User: What chemical problem does this site pose for a binder?

Reply: The target, a Paraburkholderia protein annotated as a HicB-family nuclease of the RNase H fold, presents greasy helix side chains beside strands and loops bearing acids and an arginine. A binder must cover the nonpolar surface while accommodating those charges. All structures and outcomes here are computed, not measured.

User: Here is the target: MNILTIDNHRAVVTYDPDTDMLRGEFLGLNGGADFYASDIPTLKAEGSRSLAAFLEVCKENGIDPFRHFSGRFNARINPELHARAVETAAAEGISLNQLIERAIEHEVMT

The starting nanobody, numbered sequentially along its chain, is: DVQLVESGGGLVQPGGSLRLSCAASGRTFRIYAMGWFRQAPGKAREFVVAISRDGSTKDAVSLEGRFTISRDNAKNTVYLQINSLRPEDTAVYYCASTRFWLLPLFERGSALLYWGQGTLVTVSS

Calling the best design so far the parent, do L to F at position 102 and L to A at 105 make a better or worse binder?

Reply: A far worse one, by prediction. These CDR3 leucines touch the target's F54 and I63, and V57, respectively. The mutant has no reliable pose, perhaps because one side chain grows while the other shrinks.

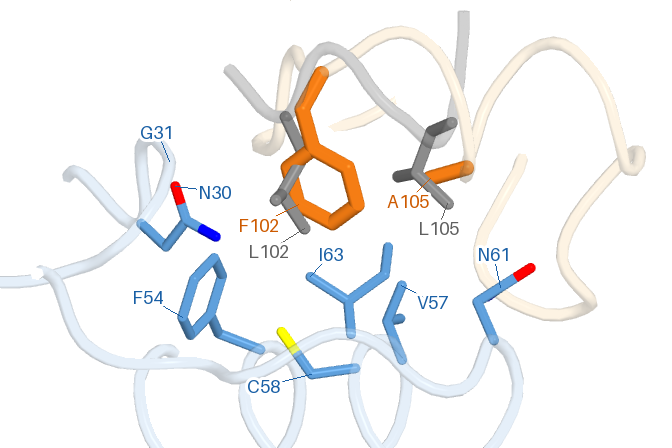
L to F at 102 and L to A at 105 near target F54, V57 and I63, with old side chains gray, new ones orange and target residues blue. Here and below, any dashes link polar atoms that lie close in one sampled model; the description keeps to bonds found in a majority of the models.

User: Will F to K at position 29 and L to Q at 112 strengthen binding?

Reply: Yes, greatly, in the model, so this becomes the parent. In CDR1, F29 has no stable contact, whereas K29 lies against target T19, M21 and Y36, plausibly using its hydrocarbon stem. In CDR3, Q112 only grazes target V57, which the leucine covers. Binder Y32 gains a hydrogen bond to target E25, though two salt bridges disappear elsewhere. Neither mutation can be credited alone.

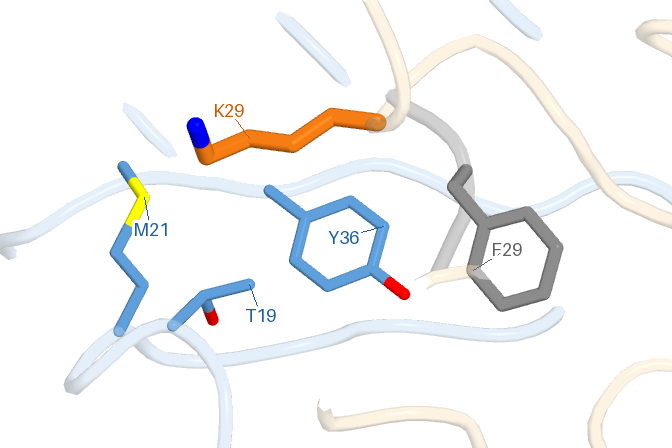
F to K at 29 near target T19, M21 and Y36, with the old binder overlaid on the new pose.

User: I claim Y to R at position 32 with Q to S at 112 beats the parent. Agree?

Reply: Disagree; predicted binding is far worse. Binder Y32 rests on target E25, G32, A33 and D34. Arginine trades that for salt bridges to E25 and D34 but approaches the target's positive R23. S112 hydrogen-bonds to target N61. The new polar contacts apparently cannot replace the ring's packing.

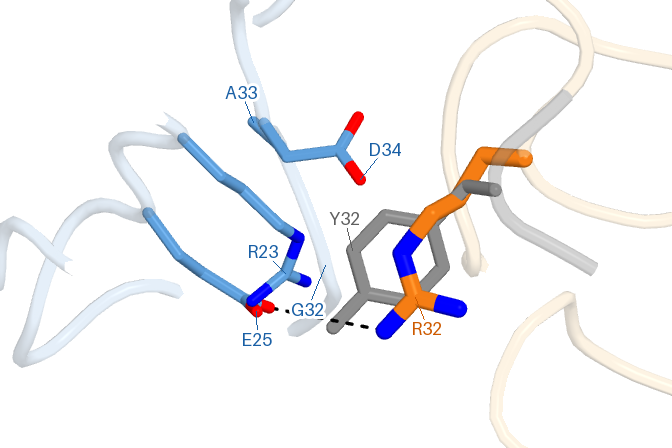
Y to R at 32 near target R23, E25 and D34.

User: Do R to D at position 53 and L to V at 105 weaken or strengthen binding?

Reply: They weaken it sharply in the prediction, leaving no dependable pose. In CDR2, R53 pairs with target D16, lies against R23 and hydrogen-bonds to Y36; an aspartate might repel D16. Valine also shortens a side chain touching target N61 and I63.

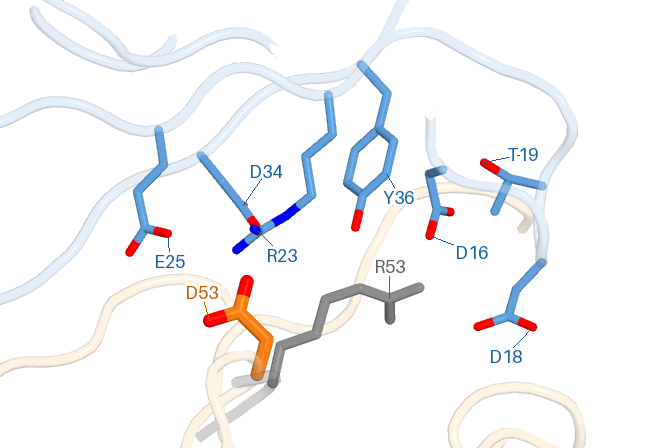
R to D at 53 near target D16, R23 and Y36, overlaid on the parent's pose.

User: What is the expected effect of R to E at position 53 with F to L at 100?

Reply: Much diminished binding is expected, with no settled pose. The charge facing target D16 is again reversed, and CDR3 loses the ring covering target A33, A53, F54 and V57.

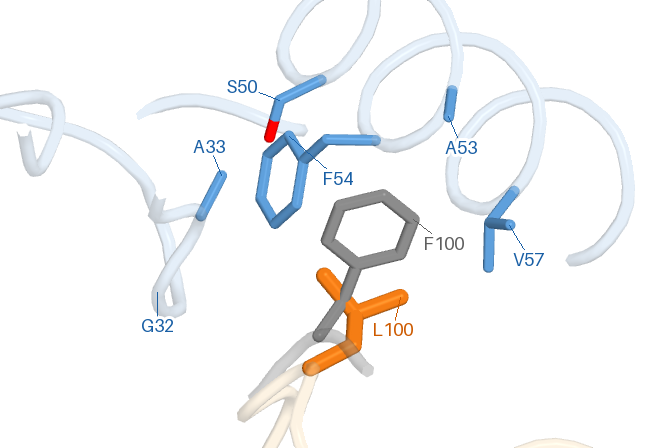
F to L at 100 near target A33, A53, F54 and V57.

User: Evaluate Y to F at position 32 with F to G at 100.

Reply: Predicted affinity falls steeply, and the pose is uncertain. Phenylalanine lacks the hydroxyl that bonds to target E25, while glycine removes an entire side chain from the nonpolar patch, probably the larger loss.

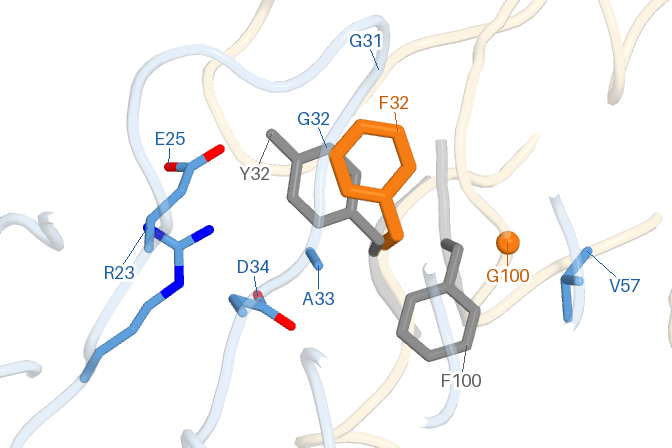
Y to F at 32 and F to G at 100 near target E25, A33 and V57, overlaid on the parent's pose.

User: Is the binder better with Y to L at position 32 and R to F at 53?

Reply: It is modelled as far worse and cannot be placed reliably. Leucine lacks the flat face lying over target G32 and A33, and phenylalanine cannot reproduce the arginine's bonds to target D16 and Y36.

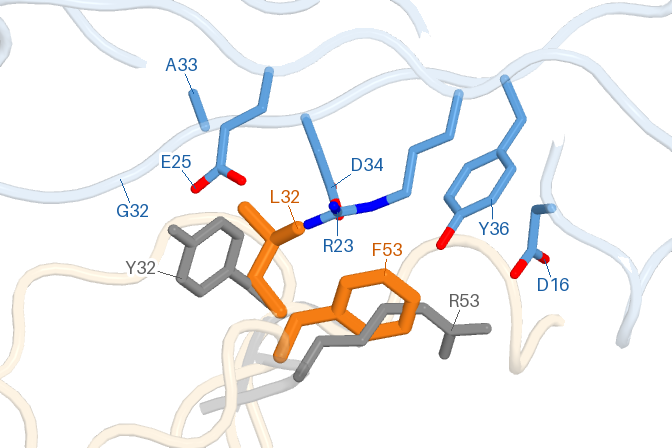
Y to L at 32 and R to F at 53 near target D16, E25 and Y36, overlaid on the parent's pose.

User: Will K to M at position 29 and F to P at 100 tighten binding?

Reply: No, predicted binding is much weaker, with no clear pose. Methionine keeps a long chain for target M21 and Y36 but drops the charge. Proline removes the aromatic contact with target F54 and may distort CDR3.

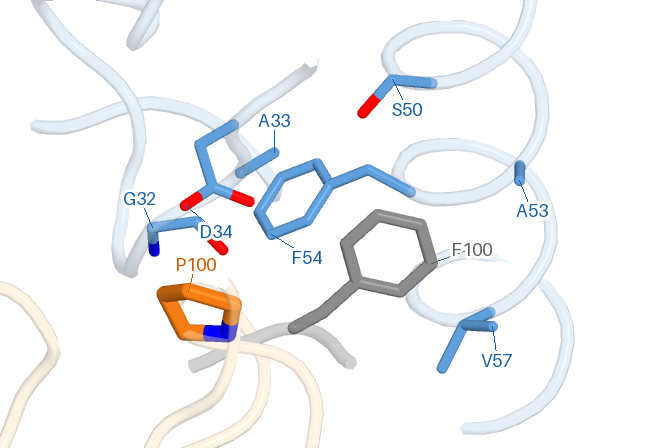
F to P at 100 near target A53, F54 and V57, overlaid on the parent's pose.

User: Suppose I say Y to P at position 32 with Q to Y at 112 improves on the parent.

Reply: The prediction disagrees: it is far worse, without a trustworthy pose. Proline gives up the ring and hydrogen bond at target E25. Tyrosine adds bulk where glutamine merely brushes target V57.

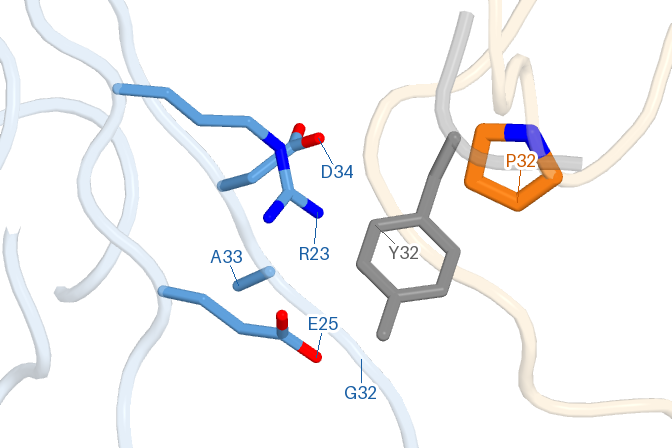
Y to P at 32 near target E25, G32 and D34.

User: Which way do R to D at position 53 and F to L at 100 move binding?

Reply: Far downward in the model, with no convincing pose. The salt bridge to target D16 and the ring against target F54 go together, so their costs cannot be separated.

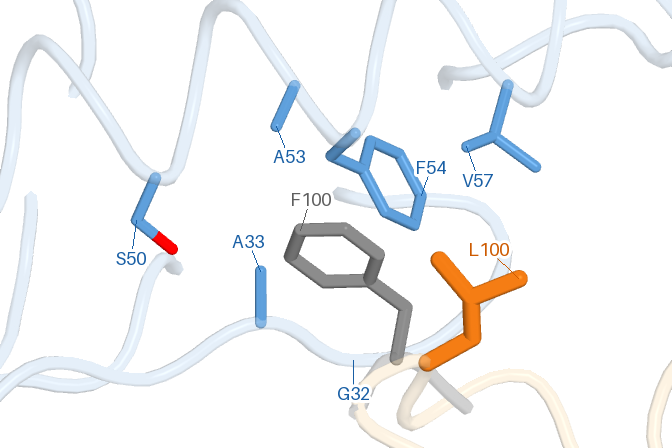
F to L at 100 near target A33, F54 and V57, overlaid on the parent's pose.

User: What should I expect from F to L at position 100 with L to M at 105?

Reply: Much weaker predicted binding, and an unresolved pose. Binder R53 is intact here, so nonpolar swaps alone suffice. Leucine may underfill the patch around target F54, or methionine may fit poorly against target N61 and I63.

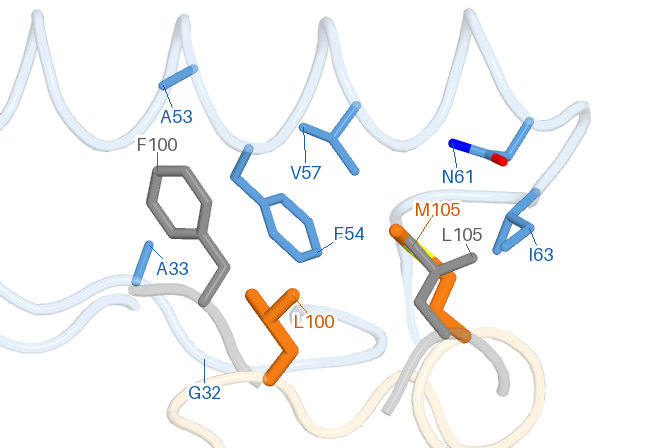
F to L at 100 and L to M at 105 near target F54, N61 and I63.

User: Assess K to I at position 29 with L to I at 105.

Reply: Computed affinity drops greatly. I29 loses the lysine's hold on target T19, M21 and Y36, while I105 shifts from target N61 and I63 to V57. Binder Y32 also loses target E25, suggesting that CDR1 slips.

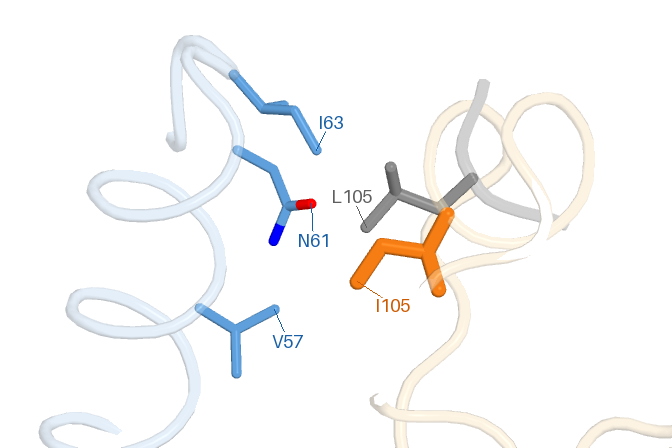
L to I at 105 near target V57, N61 and I63.

User: Do Y to F at position 32 and T to S at 98 give a better or worse binder?

Reply: A better one, as predicted, and it becomes the parent. F32 loses the hydrogen bond but still covers target E25, G32, A33 and D34, so the hydroxyl seems dispensable. Position 98 in CDR3 has no lasting contact either way. Binder L102 and P104 gain target I63 as L105 leaves it, and R108 bonds to target N61's backbone. The loop may settle differently, but which mutation helps is unclear.

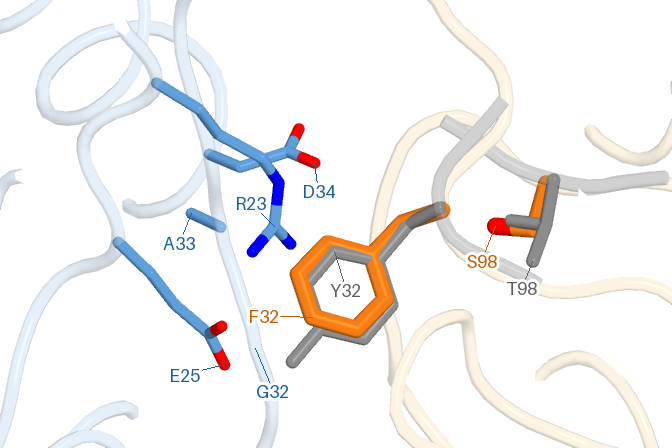
Y to F at 32 and T to S at 98, with target E25, G32, A33 and D34.

User: Will W to Y at position 101 and L to T at 105 strengthen the interaction?

Reply: No, it is predicted to be much weaker. W101 lies on target G31 and G32, with a backbone hydrogen bond to G32; the smaller tyrosine only skims that loop. T105 still touches target N61. Binder K29 swaps its packing for polar contacts, suggesting a shifted pose.

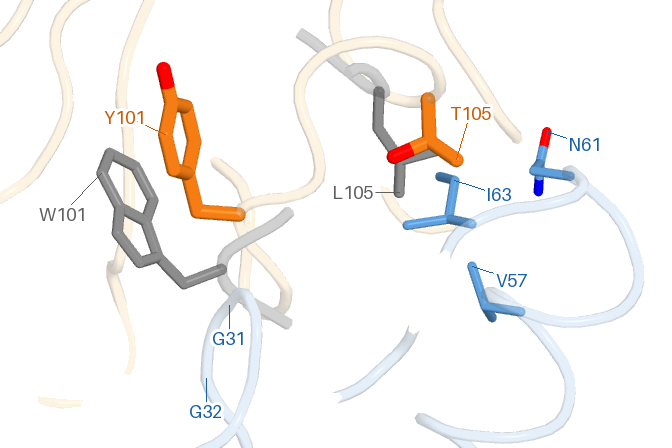
W to Y at 101 and L to T at 105 near target G31, G32 and N61.

User: My claim is that F to M at position 100 with L to D at 102 binds better. Agree?

Reply: Disagree; it is computed to be far worse, with no firm pose. L102 nestles among target F54, V57, C58 and I63, where burying a charge is probably costly. Methionine also removes the ring at 100.

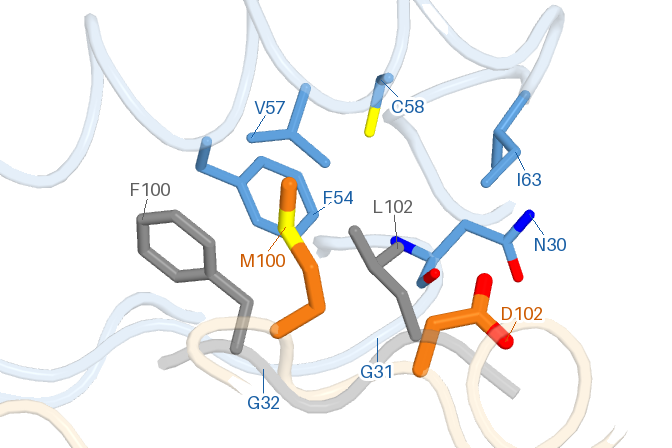
F to M at 100 and L to D at 102 near target F54, C58 and I63, overlaid on the parent's pose.

User: Do F to R at position 32 and R to P at 108 help or hurt?

Reply: They hurt predicted binding badly, leaving the pose undetermined. Arginine replaces the ring over target G32 and A33. Proline replaces the residue bonded to target N61's backbone and may strain CDR3.

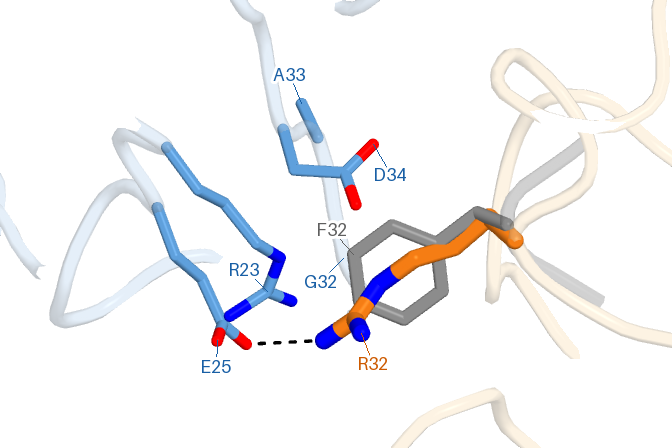
F to R at 32 near target R23, E25, G32 and A33.

User: What effect is expected from K to R at position 29 with F to I at 32?

Reply: A large predicted loss. R29 keeps the lysine's partners, target T19, M21 and Y36. I32 retains target A33 and D34 but misses E25 and G32, and binder L102 loses target V57 and I63. The missing ring is the likelier cause.

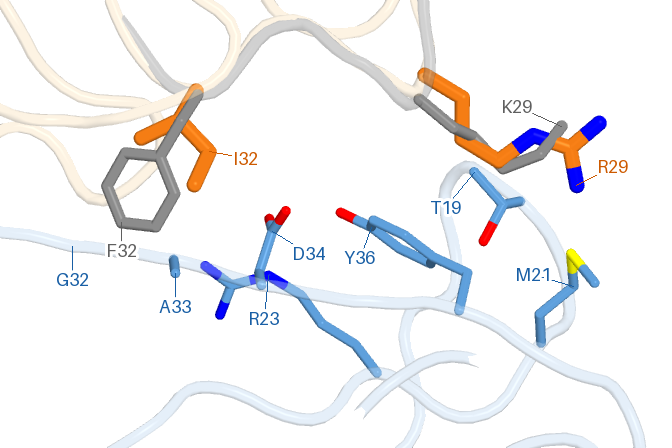
K to R at 29 and F to I at 32 near target M21, Y36, A33 and D34.

User: Evaluate F to Y at position 32 with F to V at 100.

Reply: Modelled affinity decreases sharply. Y32 regains its hydrogen bond to target E25, but V100 touches only target F54, abandoning A33, A53 and V57. Binder R53 switches from target D16 to D34. Since tyrosine served in an earlier parent, valine is the stronger suspect.

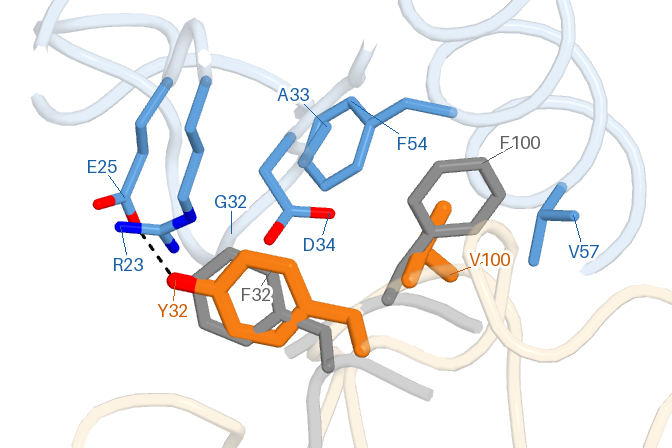
F to Y at 32 and F to V at 100 near target E25, F54 and V57.

User: Is the binder better or worse with F to R at position 32 and R to K at 99?

Reply: Far worse, by prediction, with no credible pose. In CDR3, R99 hardly reaches target D34 and S50, so losing the ring at 32 probably matters more.

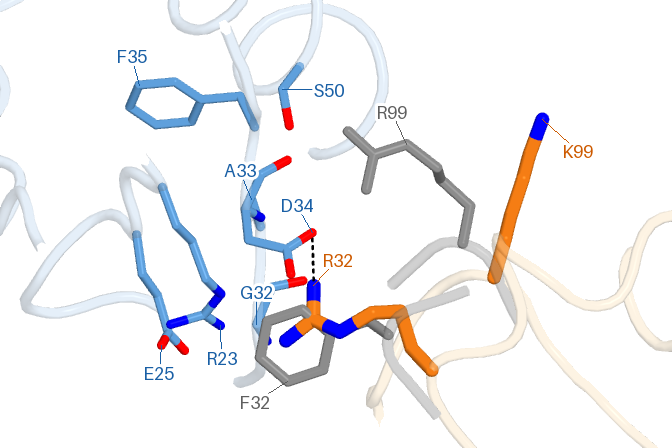
F to R at 32 and R to K at 99 near target E25, D34 and S50.

User: Which design comes out best?

Reply: The one carrying K29, F32, S98 and Q112. It has a confidently modelled interface and is predicted to bind far better than the start: DVQLVESGGGLVQPGGSLRLSCAASGRTKRIFAMGWFRQAPGKAREFVVAISRDGSTKDAVSLEGRFTISRDNAKNTVYLQINSLRPEDTAVYYCASSRFWLLPLFERGSAQLYWGQGTLVTVSS

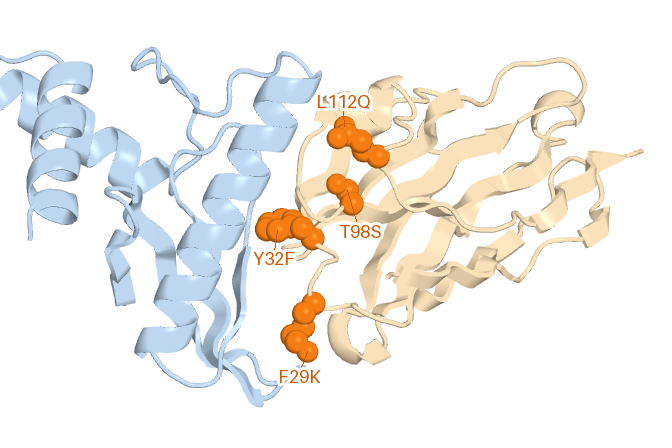
The final complex, with target pale blue, binder pale orange and side chains differing from the start as orange spheres.

User: So what does this target want from a binder?

Reply: The predictions favor a nonpolar CDR3 core: F100 over target A33, A53, F54 and V57, L102 among F54, V57, C58 and I63, and W101 along the glycine loop. They also favor an aromatic ring at binder 32, lysine at 29 against target M21 and Y36, and arginine at 53 for target D16 and D18. At the edge, binder P104 touches target I63, L105 and R108 meet N61, and Q112 hydrogen-bonds to E60 and N61.

They disfavor losing the rings at 32 or 100, placing acids at 53 or 102, and replacing L105. Because mutations come in pairs, these individual preferences remain inferences.